# Reading a nanobody interface against a Legionella DUF1579 protein

The starting design is a 124-residue nanobody set against a DUF1579 domain-containing protein from Legionella, possibly a single domain of it. All structures and binding outcomes here are computed, not measured.

Target sequence: MYKKTLTALFITSSLINPVFATKLFQKIITGQSTNKLIHLSNNKLATKQKNNFKSFTDFSGNWEGQCIENGETYDDTITIKNDKLSFTVDGEVFEFGALKTDANSNEKLTSFKHMSFEWDEDYSRILMSFSIAAYIHMQEFNEKFTVYGYGDGEIFLKNNRLIIRVKQQSSMDENYESECTYNKI

Starting nanobody: QVQLVESGGGLVQAGGSLRLSCAASRRTGRIKLMAWFRQAPGKEREFVAKIFSKSGSTTYGDSVKGRFTISRDNAEYLVYLQMDSLKPEDTAVYYCAAVTIKIRLGVSDAKTYWGQGTQVTVSS

The two are predicted to dock like this:
Amino acid sequence: MYKKTLTALFITSSLINPVFATKLFQKIITGQSTNKLIHLSNNKLATKQKNNFKSFTDFSGNWEGQCIENGETYDDTITIKNDKLSFTVDGEVFEFGALKTDANSNEKLTSFKHMSFEWDEDYSRILMSFSIAAYIHMQEFNEKFTVYGYGDGEIFLKNNRLIIRVKQQSSMDENYESECTYNKI
Amino acid sequence: QVQLVESGGGLVQAGGSLRLSCAASRRTGRIKLMAWFRQAPGKEREFVAKIFSKSGSTTYGDSVKGRFTISRDNAEYLVYLQMDSLKPEDTAVYYCAAVTIKIRLGVSDAKTYWGQGTQVTVSS
């Protein structure tokens, strides 16, 4: 997992090409668990009224470990802070149940991303969804690349280790599966 | 993350030939193209040739067309530059380059990796 993975999710040619955009955006925007998590998140007032609490998993900490991506292993670190309502990864803040859209553009890269993070029903796992569209200009090679992709992931604890799993598909003929396992430091 | 190792440089007489090799590191699954560039003292780096990893399509700089040939070996990310009919103006440090494109967790990442270079000297 990259330190900046959460900052590069996009909107682009998928919106311009409705056939492809419809399938991708329907998955991301309508997120099967979004309505459930929004309903559970909105129970904050009811929880105070009833004086009942549903606990949530605290992933907060500095974490160090290894990721396996398509059979290759690399070292990684990640800093997480969360409560029931928000999730911060390496300084980037996400509200659970909200779609975050970022755009980035410079002389080499124009990119649009959509990202969402949602709790599962038990508040034990964070479910993430993302899509990306990018236009990459490699000037020294006189080459341009158009890329789009989407993926899902989950974050959870197992045996006091942080696990992050991601599956991703893209127009670049690459399917990526990664799993990162971290120990708290 | 990608390391490139060039070999095959040296001294050669004008009109002669050399073959350069470039091997990419074992972390190679996302290389989209490999290329050769060169830089003579006091000059800017110049594009020489490129080859796409999947299609094998090639492109050459105007100064080397018809004399140089870029090729690859079995998708092992080993790339060659066959240099024929060498001229003194081909004297330069030759650099291998690789372009990777990755998309992970919504991050699009395009990077260029460079080798350390190998000297080619063409004497008149």

Residues are numbered sequentially along each chain, with no antibody scheme. The nanobody's Leu33, Ala35, Phe37, Ala97, Val99 and Thr112 gather around target Phe141, while its Arg45 and Lys50 form salt bridges with target Glu140 and Glu143. Its CDR3 loop lies across the target's strands, with backbone hydrogen bonds to Gln168.

Each design alters the parent sequence, the best one so far, and is compared with it.

## Arginine 30 to lysine, threonine 112 to alanine

What do shorter side chains in CDR1 and CDR3 do?

Prediction: Binding is essentially unchanged, and the parent sequence stays. Lys30 gives up arginine's links to target Glu69 and Tyr176, suggesting these matter little. Ala112 still meets target Phe141, now joined by the nanobody's Trp114.

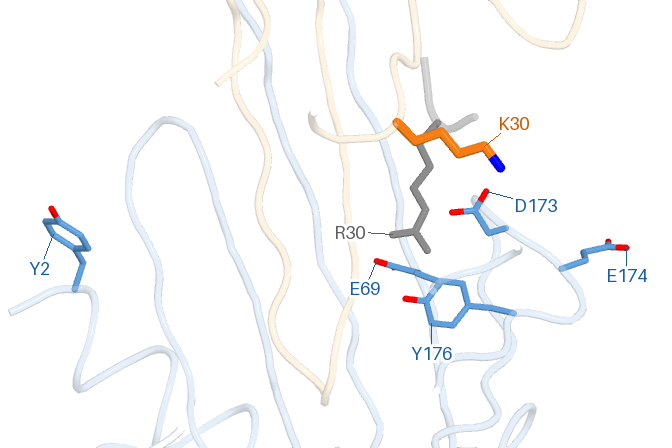
Arginine 30 to lysine near target Glu69, Asp173 and Tyr176, with the old side chain gray, the new one orange and target residues blue. Each close-up shows one of several predicted models, with close polar atoms joined by dashes; the description keeps to bonds found in a majority of the models.

## Arginine 104 to glutamate

What follows from reversing a CDR3 charge?

Prediction: Binding is stronger, and this becomes the parent sequence. Arg104 pairs with target Glu69; Glu104 instead pairs with target Lys27 and rests on Tyr176. The pose shifts, bringing the nanobody's Leu105 against those same residues. The new seating seems to outweigh the lost Glu69 salt bridges and the like charges now close together.

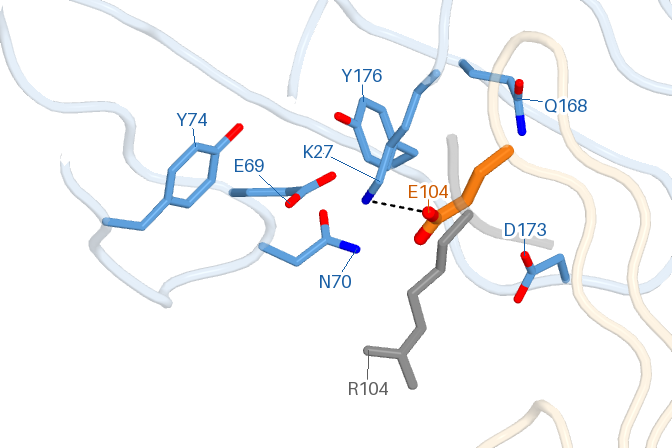
Arginine 104 to glutamate, with target Lys27, Glu69, Tyr74 and Tyr176.

## Isoleucine 101 to leucine, isoleucine 103 to leucine

Does it matter where these CDR3 side chains branch?

Prediction: The pair is predicted to impair binding and is dropped. Leu101 loses target Ile136, and residue 103 loses its backbone hydrogen bond to target Asp173. Branching next to the backbone, as isoleucine does, may help hold the loop extended.

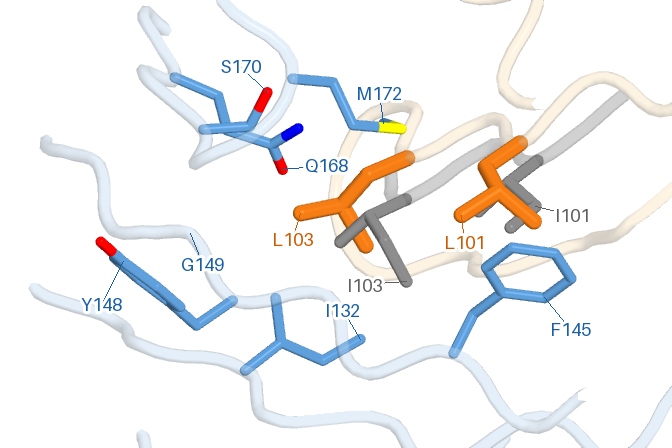
Isoleucines 101 and 103 to leucine, with target Ile132, Phe145, Gln168 and Met172.

## Lysine 102 to alanine, serine 108 to valine

How does a less polar CDR3 fare?

Prediction: Binding is improved, and both substitutions carry forward. Ser108 lies against target Leu109, whereas valine also reaches Ile132, Ala134 and Ile136. Covering this greasy patch is a plausible cause, though the pair is not tested separately. Residue 102 only grazes target Asp173 either way.

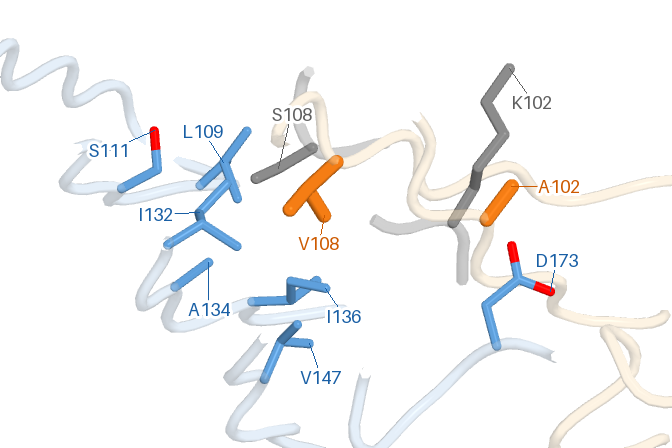
Serine 108 to valine and lysine 102 to alanine, with target Leu109, Ile132, Ala134, Ile136 and Asp173.

## Isoleucine 103 to valine, lysine 111 to aspartate

What about a smaller side chain plus a charge reversal in CDR3?

Prediction: Together they are predicted to stabilize the complex, and both join the parent sequence. Val103 keeps its backbone bonds to target Gln168 and Asp173 but leaves Met172 and Val147, the latter now covered by the nanobody's Val108. Asp111 sits loosely near target Lys108, where negative charge may help. Neither can be credited alone.

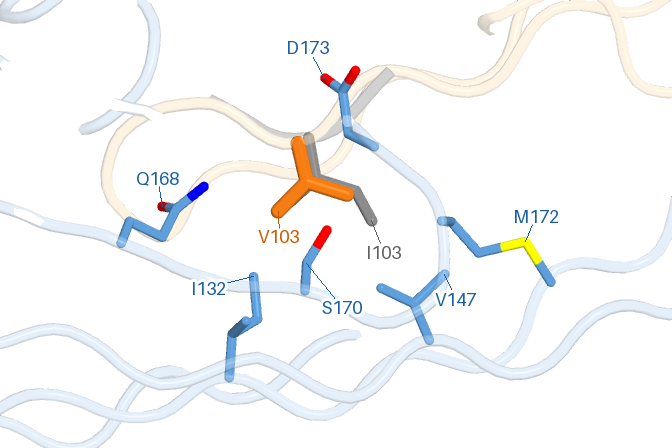
Isoleucine 103 to valine, with target Val147, Gln168, Ser170 and Asp173.

## Phenylalanine 52 to asparagine, alanine 97 to tyrosine

What happens when CDR2 gives up a ring and CDR3 gains one?

Prediction: Binding is much weaker, so the parent sequence stands. Asn52 scarcely reaches target Glu143 and Phe145, where phenylalanine rests. Tyr97 still meets target Phe141 but may crowd it, and the nanobody's Lys50 loses its hydrogen bond to that residue's backbone.

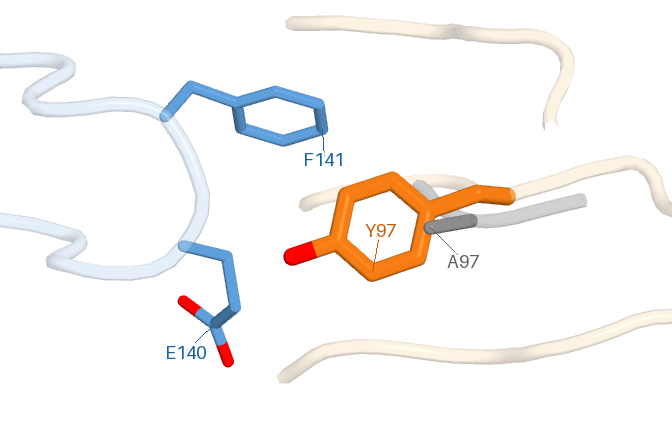
Alanine 97 to tyrosine, with target Glu140 and Phe141.

## Alanine 102 to serine, glycine 106 to arginine

How does CDR3 respond to added polar side chains?

Prediction: Binding is reduced, and neither is kept. Ser102 has no lasting target contact. Arg106 reaches target Lys113, Met115 and Phe130, but glycine's backbone bond to Gln168 disappears, and the nanobody's Val108 leaves target Leu109 and Val147. The loop may depend on glycine's flexibility.

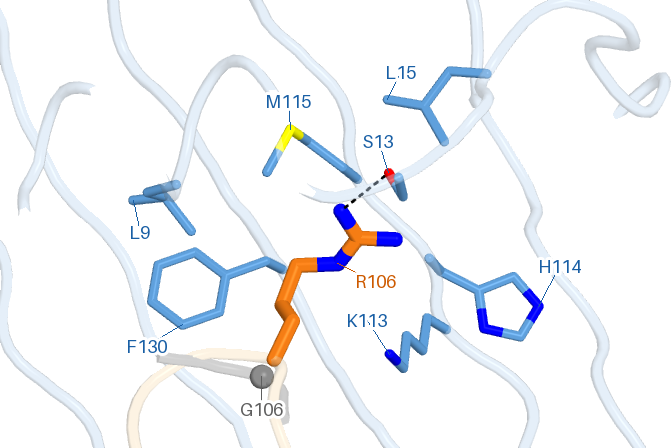
Glycine 106 to arginine, with target Lys113, Met115 and Phe130.

## Leucine 33 to arginine, phenylalanine 52 to leucine

What comes of a new charge in CDR1 and an aliphatic residue in CDR2?

Prediction: The pair is predicted to destabilize the complex and is set aside. Arg33 forms a salt bridge with target Glu143 but leaves Phe141, while Leu52 loses steady contact altogether. The charge pair apparently cannot repay the lost packing.

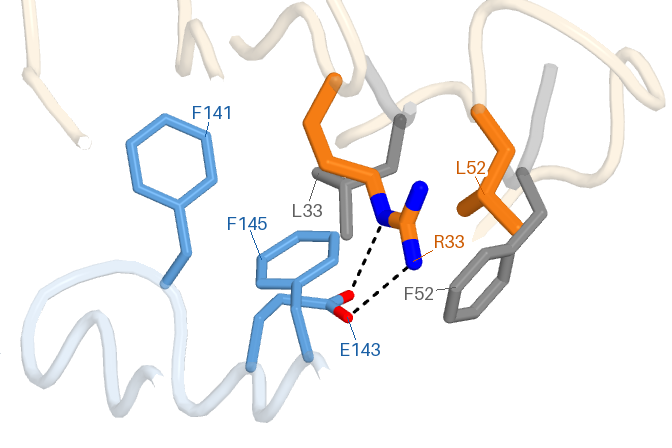
Leucine 33 to arginine and phenylalanine 52 to leucine, with target Phe141, Glu143 and Phe145.

## Arginine 30 to glutamine, alanine 35 to asparagine

How do amides sit in CDR1?

Prediction: Binding is weaker, and the parent sequence remains. Gln30 lies against target Glu174, without arginine's salt bridge to Asp173. Asn35 puts a polar group beside target Phe141, and the nanobody's Leu33 and Lys50 lose hold of that residue. Either change could be responsible.

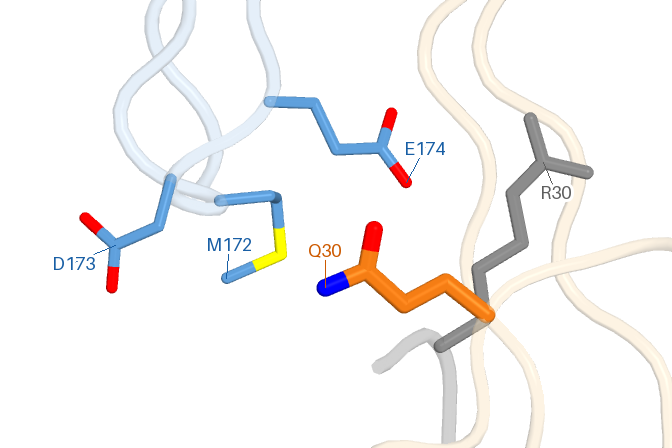
Arginine 30 to glutamine, with target Met172, Asp173 and Glu174.

## Valine 99 to phenylalanine

What does an aromatic ring do at this CDR3 position?

Prediction: It is predicted to impair binding, so valine stays. Phe99 keeps target Met138 and Phe141 and adds Phe145. The contacts do not explain the decline, though the ring may be too bulky.

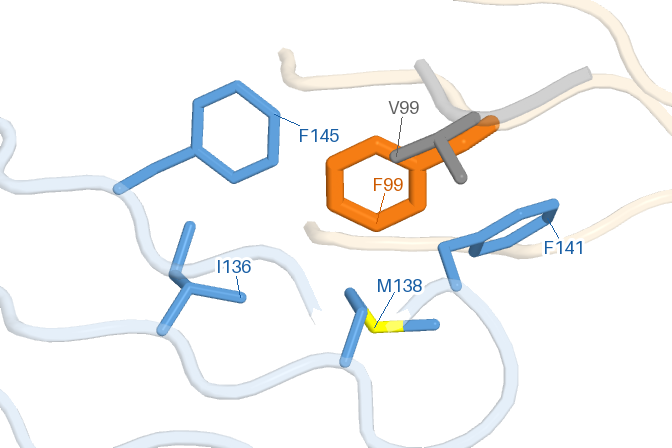
Valine 99 to phenylalanine, with target Met138, Phe141 and Phe145.

## Leucine 33 to phenylalanine, glycine 106 to asparagine

What about a ring in CDR1 with an amide in CDR3?

Prediction: Binding is reduced, and both are discarded. Phe33 adds target Phe145. Asn106 hydrogen-bonds to target Lys27, Ile28 and Lys113 but, like Arg106, gives up Gln168. The nanobody's Arg30 and Lys32 also lose their bonds to target Asp173 and Met172, perhaps offsetting the gains.

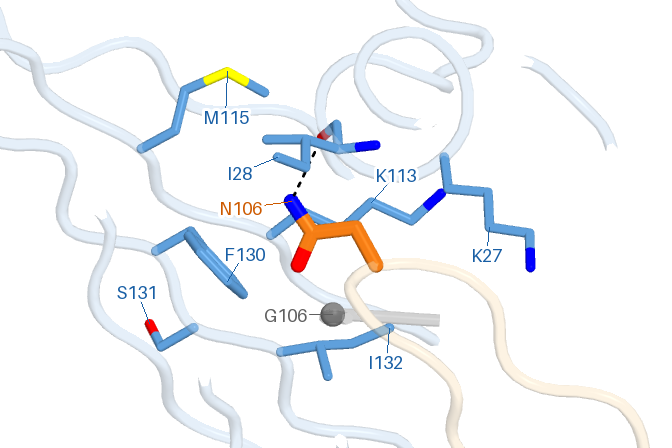
Glycine 106 to asparagine, with target Lys27, Ile28 and Lys113.

## Alanine 97 to glutamine

How does a longer, polar residue fare at the base of CDR3?

Prediction: Binding is far weaker, and alanine stays. Gln97 gains a hydrogen bond to target Glu140, but the nanobody's Thr112 loses target Phe141 and its Leu33 loses Glu143. Together with the tyrosine design, this suggests position 97 must stay small to leave Phe141 room.

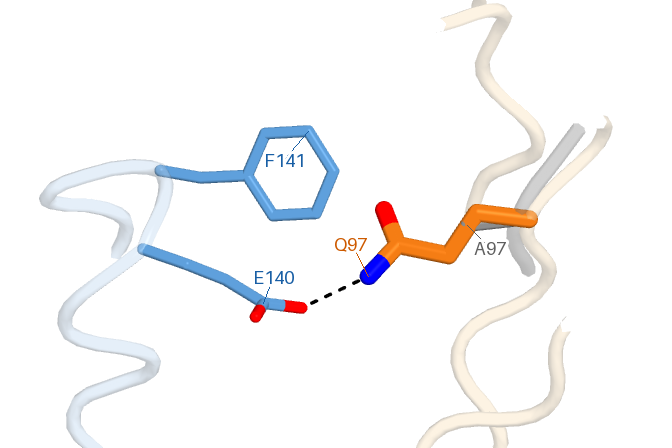
Alanine 97 to glutamine, with target Glu140 and Phe141.

## Valine 103 to histidine

What does a polar ring do in the middle of CDR3?

Prediction: It is predicted to destabilize the complex and is not kept. His103 retains valine's backbone bonds, hydrogen-bonds to target Ser170 and reaches Ile132 and Val147. However, the nanobody's Val108 loses target Leu109, hinting that the ring disturbs nearby packing.

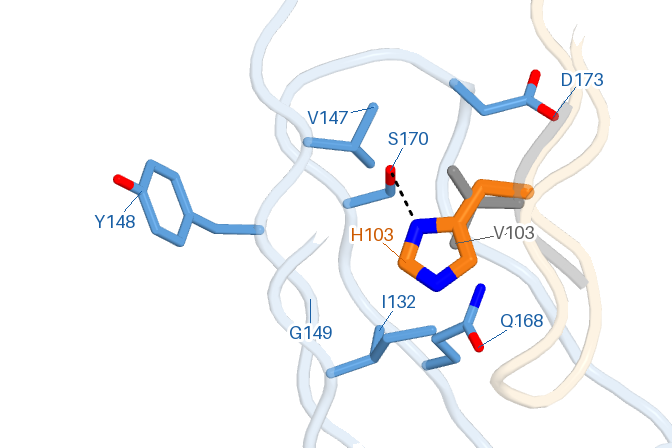
Valine 103 to histidine, with target Ile132, Val147, Gln168 and Ser170.

## Valine 103 to phenylalanine

And a nonpolar ring in the same place?

Prediction: Binding is weaker here too, so valine remains. Phe103 spreads across target Ile132, Val147 and Gly149 but loses the backbone bond to Asp173, and the nanobody's Arg30 and Lys32 lose bonds nearby. The variants tried suggest a preference for a compact side chain that branches next to the backbone.

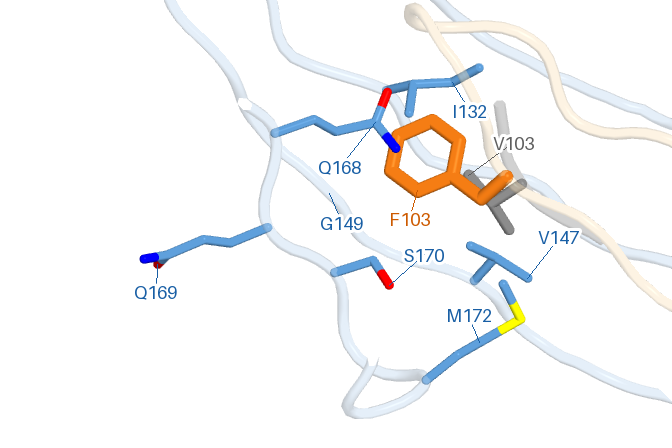
Valine 103 to phenylalanine, with target Ile132, Val147, Gly149 and Gln168.

## Leucine 105 to phenylalanine, alanine 110 to threonine

How does CDR3 take these larger residues?

Prediction: Binding is reduced, leaving the parent sequence in place. Phe105 trades target Leu6 for Phe25, Ile28, Met128 and Phe130, while residue 110 loses its backbone bond to target Lys108. The CDR1 bonds to target Met172 and Asp173 also go, so the added bulk may unseat the nanobody.

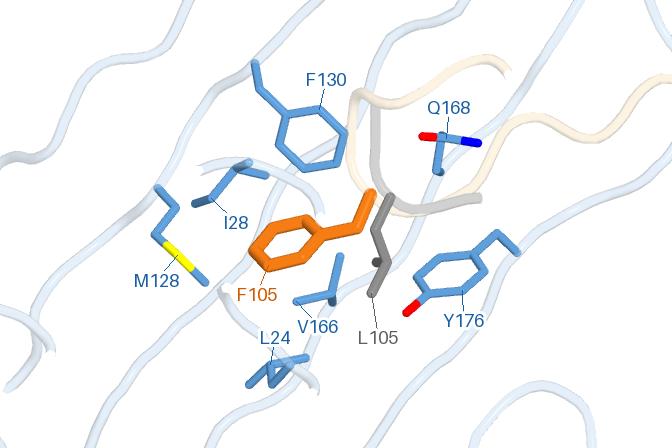
Leucine 105 to phenylalanine, with target Leu24, Ile28, Met128 and Phe130.

## Valine 107 to glutamate, alanine 110 to tryptophan

What do an acid and a large ring bring to CDR3?

Prediction: They are predicted to impair binding and are dropped. Glu107 exchanges valine's contact with target Lys27 for a salt bridge with Lys113. Trp110 covers more surface but, like threonine, lacks the backbone bond to target Lys108, and may displace the nanobody's Val108 from target Leu109.

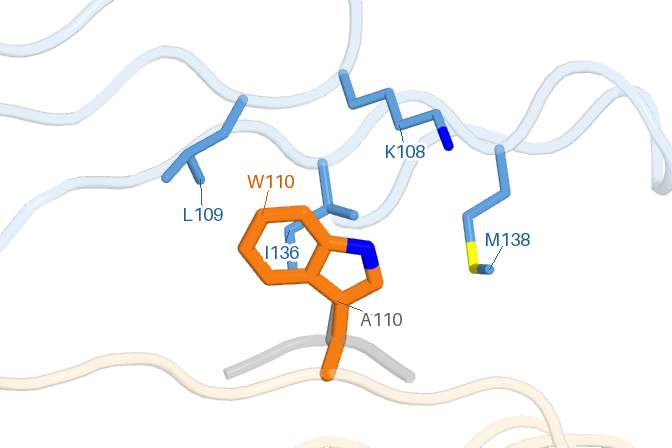
Alanine 110 to tryptophan, with target Lys108, Leu109, Ile136 and Met138.

## Lysine 32 to arginine, phenylalanine 52 to tyrosine

What do conservative swaps in CDR1 and CDR2 do?

Prediction: Binding is weaker, and neither is retained. Arg32 reproduces lysine's contacts. Tyr52 hydrogen-bonds to target Glu143 but leaves Phe145, and the nanobody's Arg30 and Val103 lose their bonds to target Asp173. Every replacement at 52 loosens contact with Phe145, which may matter, though none is tested alone.

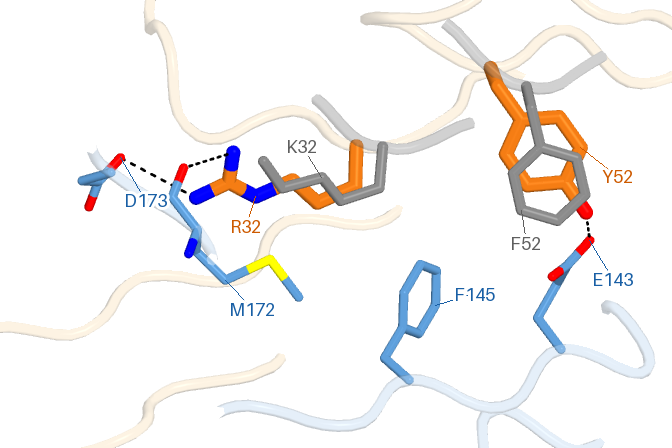
Lysine 32 to arginine and phenylalanine 52 to tyrosine, with target Glu143, Phe145, Met172 and Asp173.

## The best design and what this target wants

The best design carries lysine 102 to alanine, isoleucine 103 to valine, arginine 104 to glutamate, serine 108 to valine and lysine 111 to aspartate, all in CDR3. Its predicted binding is far stronger than the starting design's, and its interface is modelled with confidence.

Final sequence: QVQLVESGGGLVQAGGSLRLSCAASRRTGRIKLMAWFRQAPGKEREFVAKIFSKSGSTTYGDSVKGRFTISRDNAEYLVYLQMDSLKPEDTAVYYCAAVTIAVELGVVDADTYWGQGTQVTVSS

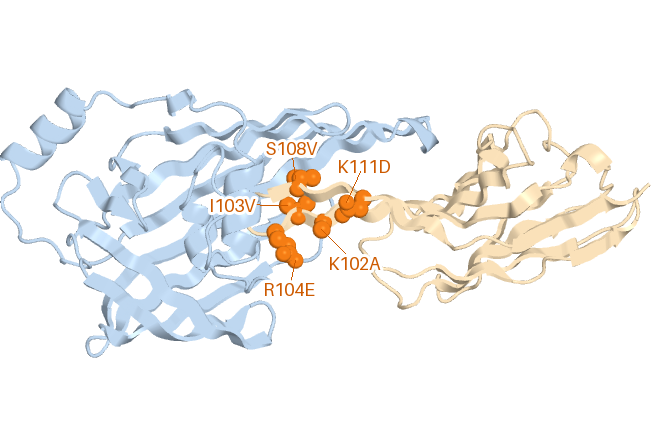
The whole final complex, with the target pale blue, the nanobody pale orange and side chains that differ from the start as orange spheres.

The predictions favor a snug, nonpolar seat for target Phe141, built from the nanobody's Leu33, Ala35, Phe37, Val99 and especially a small Ala97. Beside it, they favor keeping Phe52 against target Phe145.

Along CDR3, they favor aliphatic side chains at 101, 103, 105 and 108, with valine at 108 covering target Leu109, Ile132 and Ala134. The backbone matters here too: the nanobody's Val103, Leu105 and Gly106 bond to target Gln168, and its Ala110 to target Lys108. The clearest charge preference is glutamate at 104, facing target Lys27, while the nanobody's Arg30, Arg45 and Lys50 pair with target Asp173, Glu140 and Glu143.

The predictions argue against bulk at 97, rings at 99 or 103 and, less certainly because those substitutions come in pairs, larger residues at 106 or 110. On this target, extra contacts often accompany weaker predicted binding, so check what a substitution displaces as well as what it adds.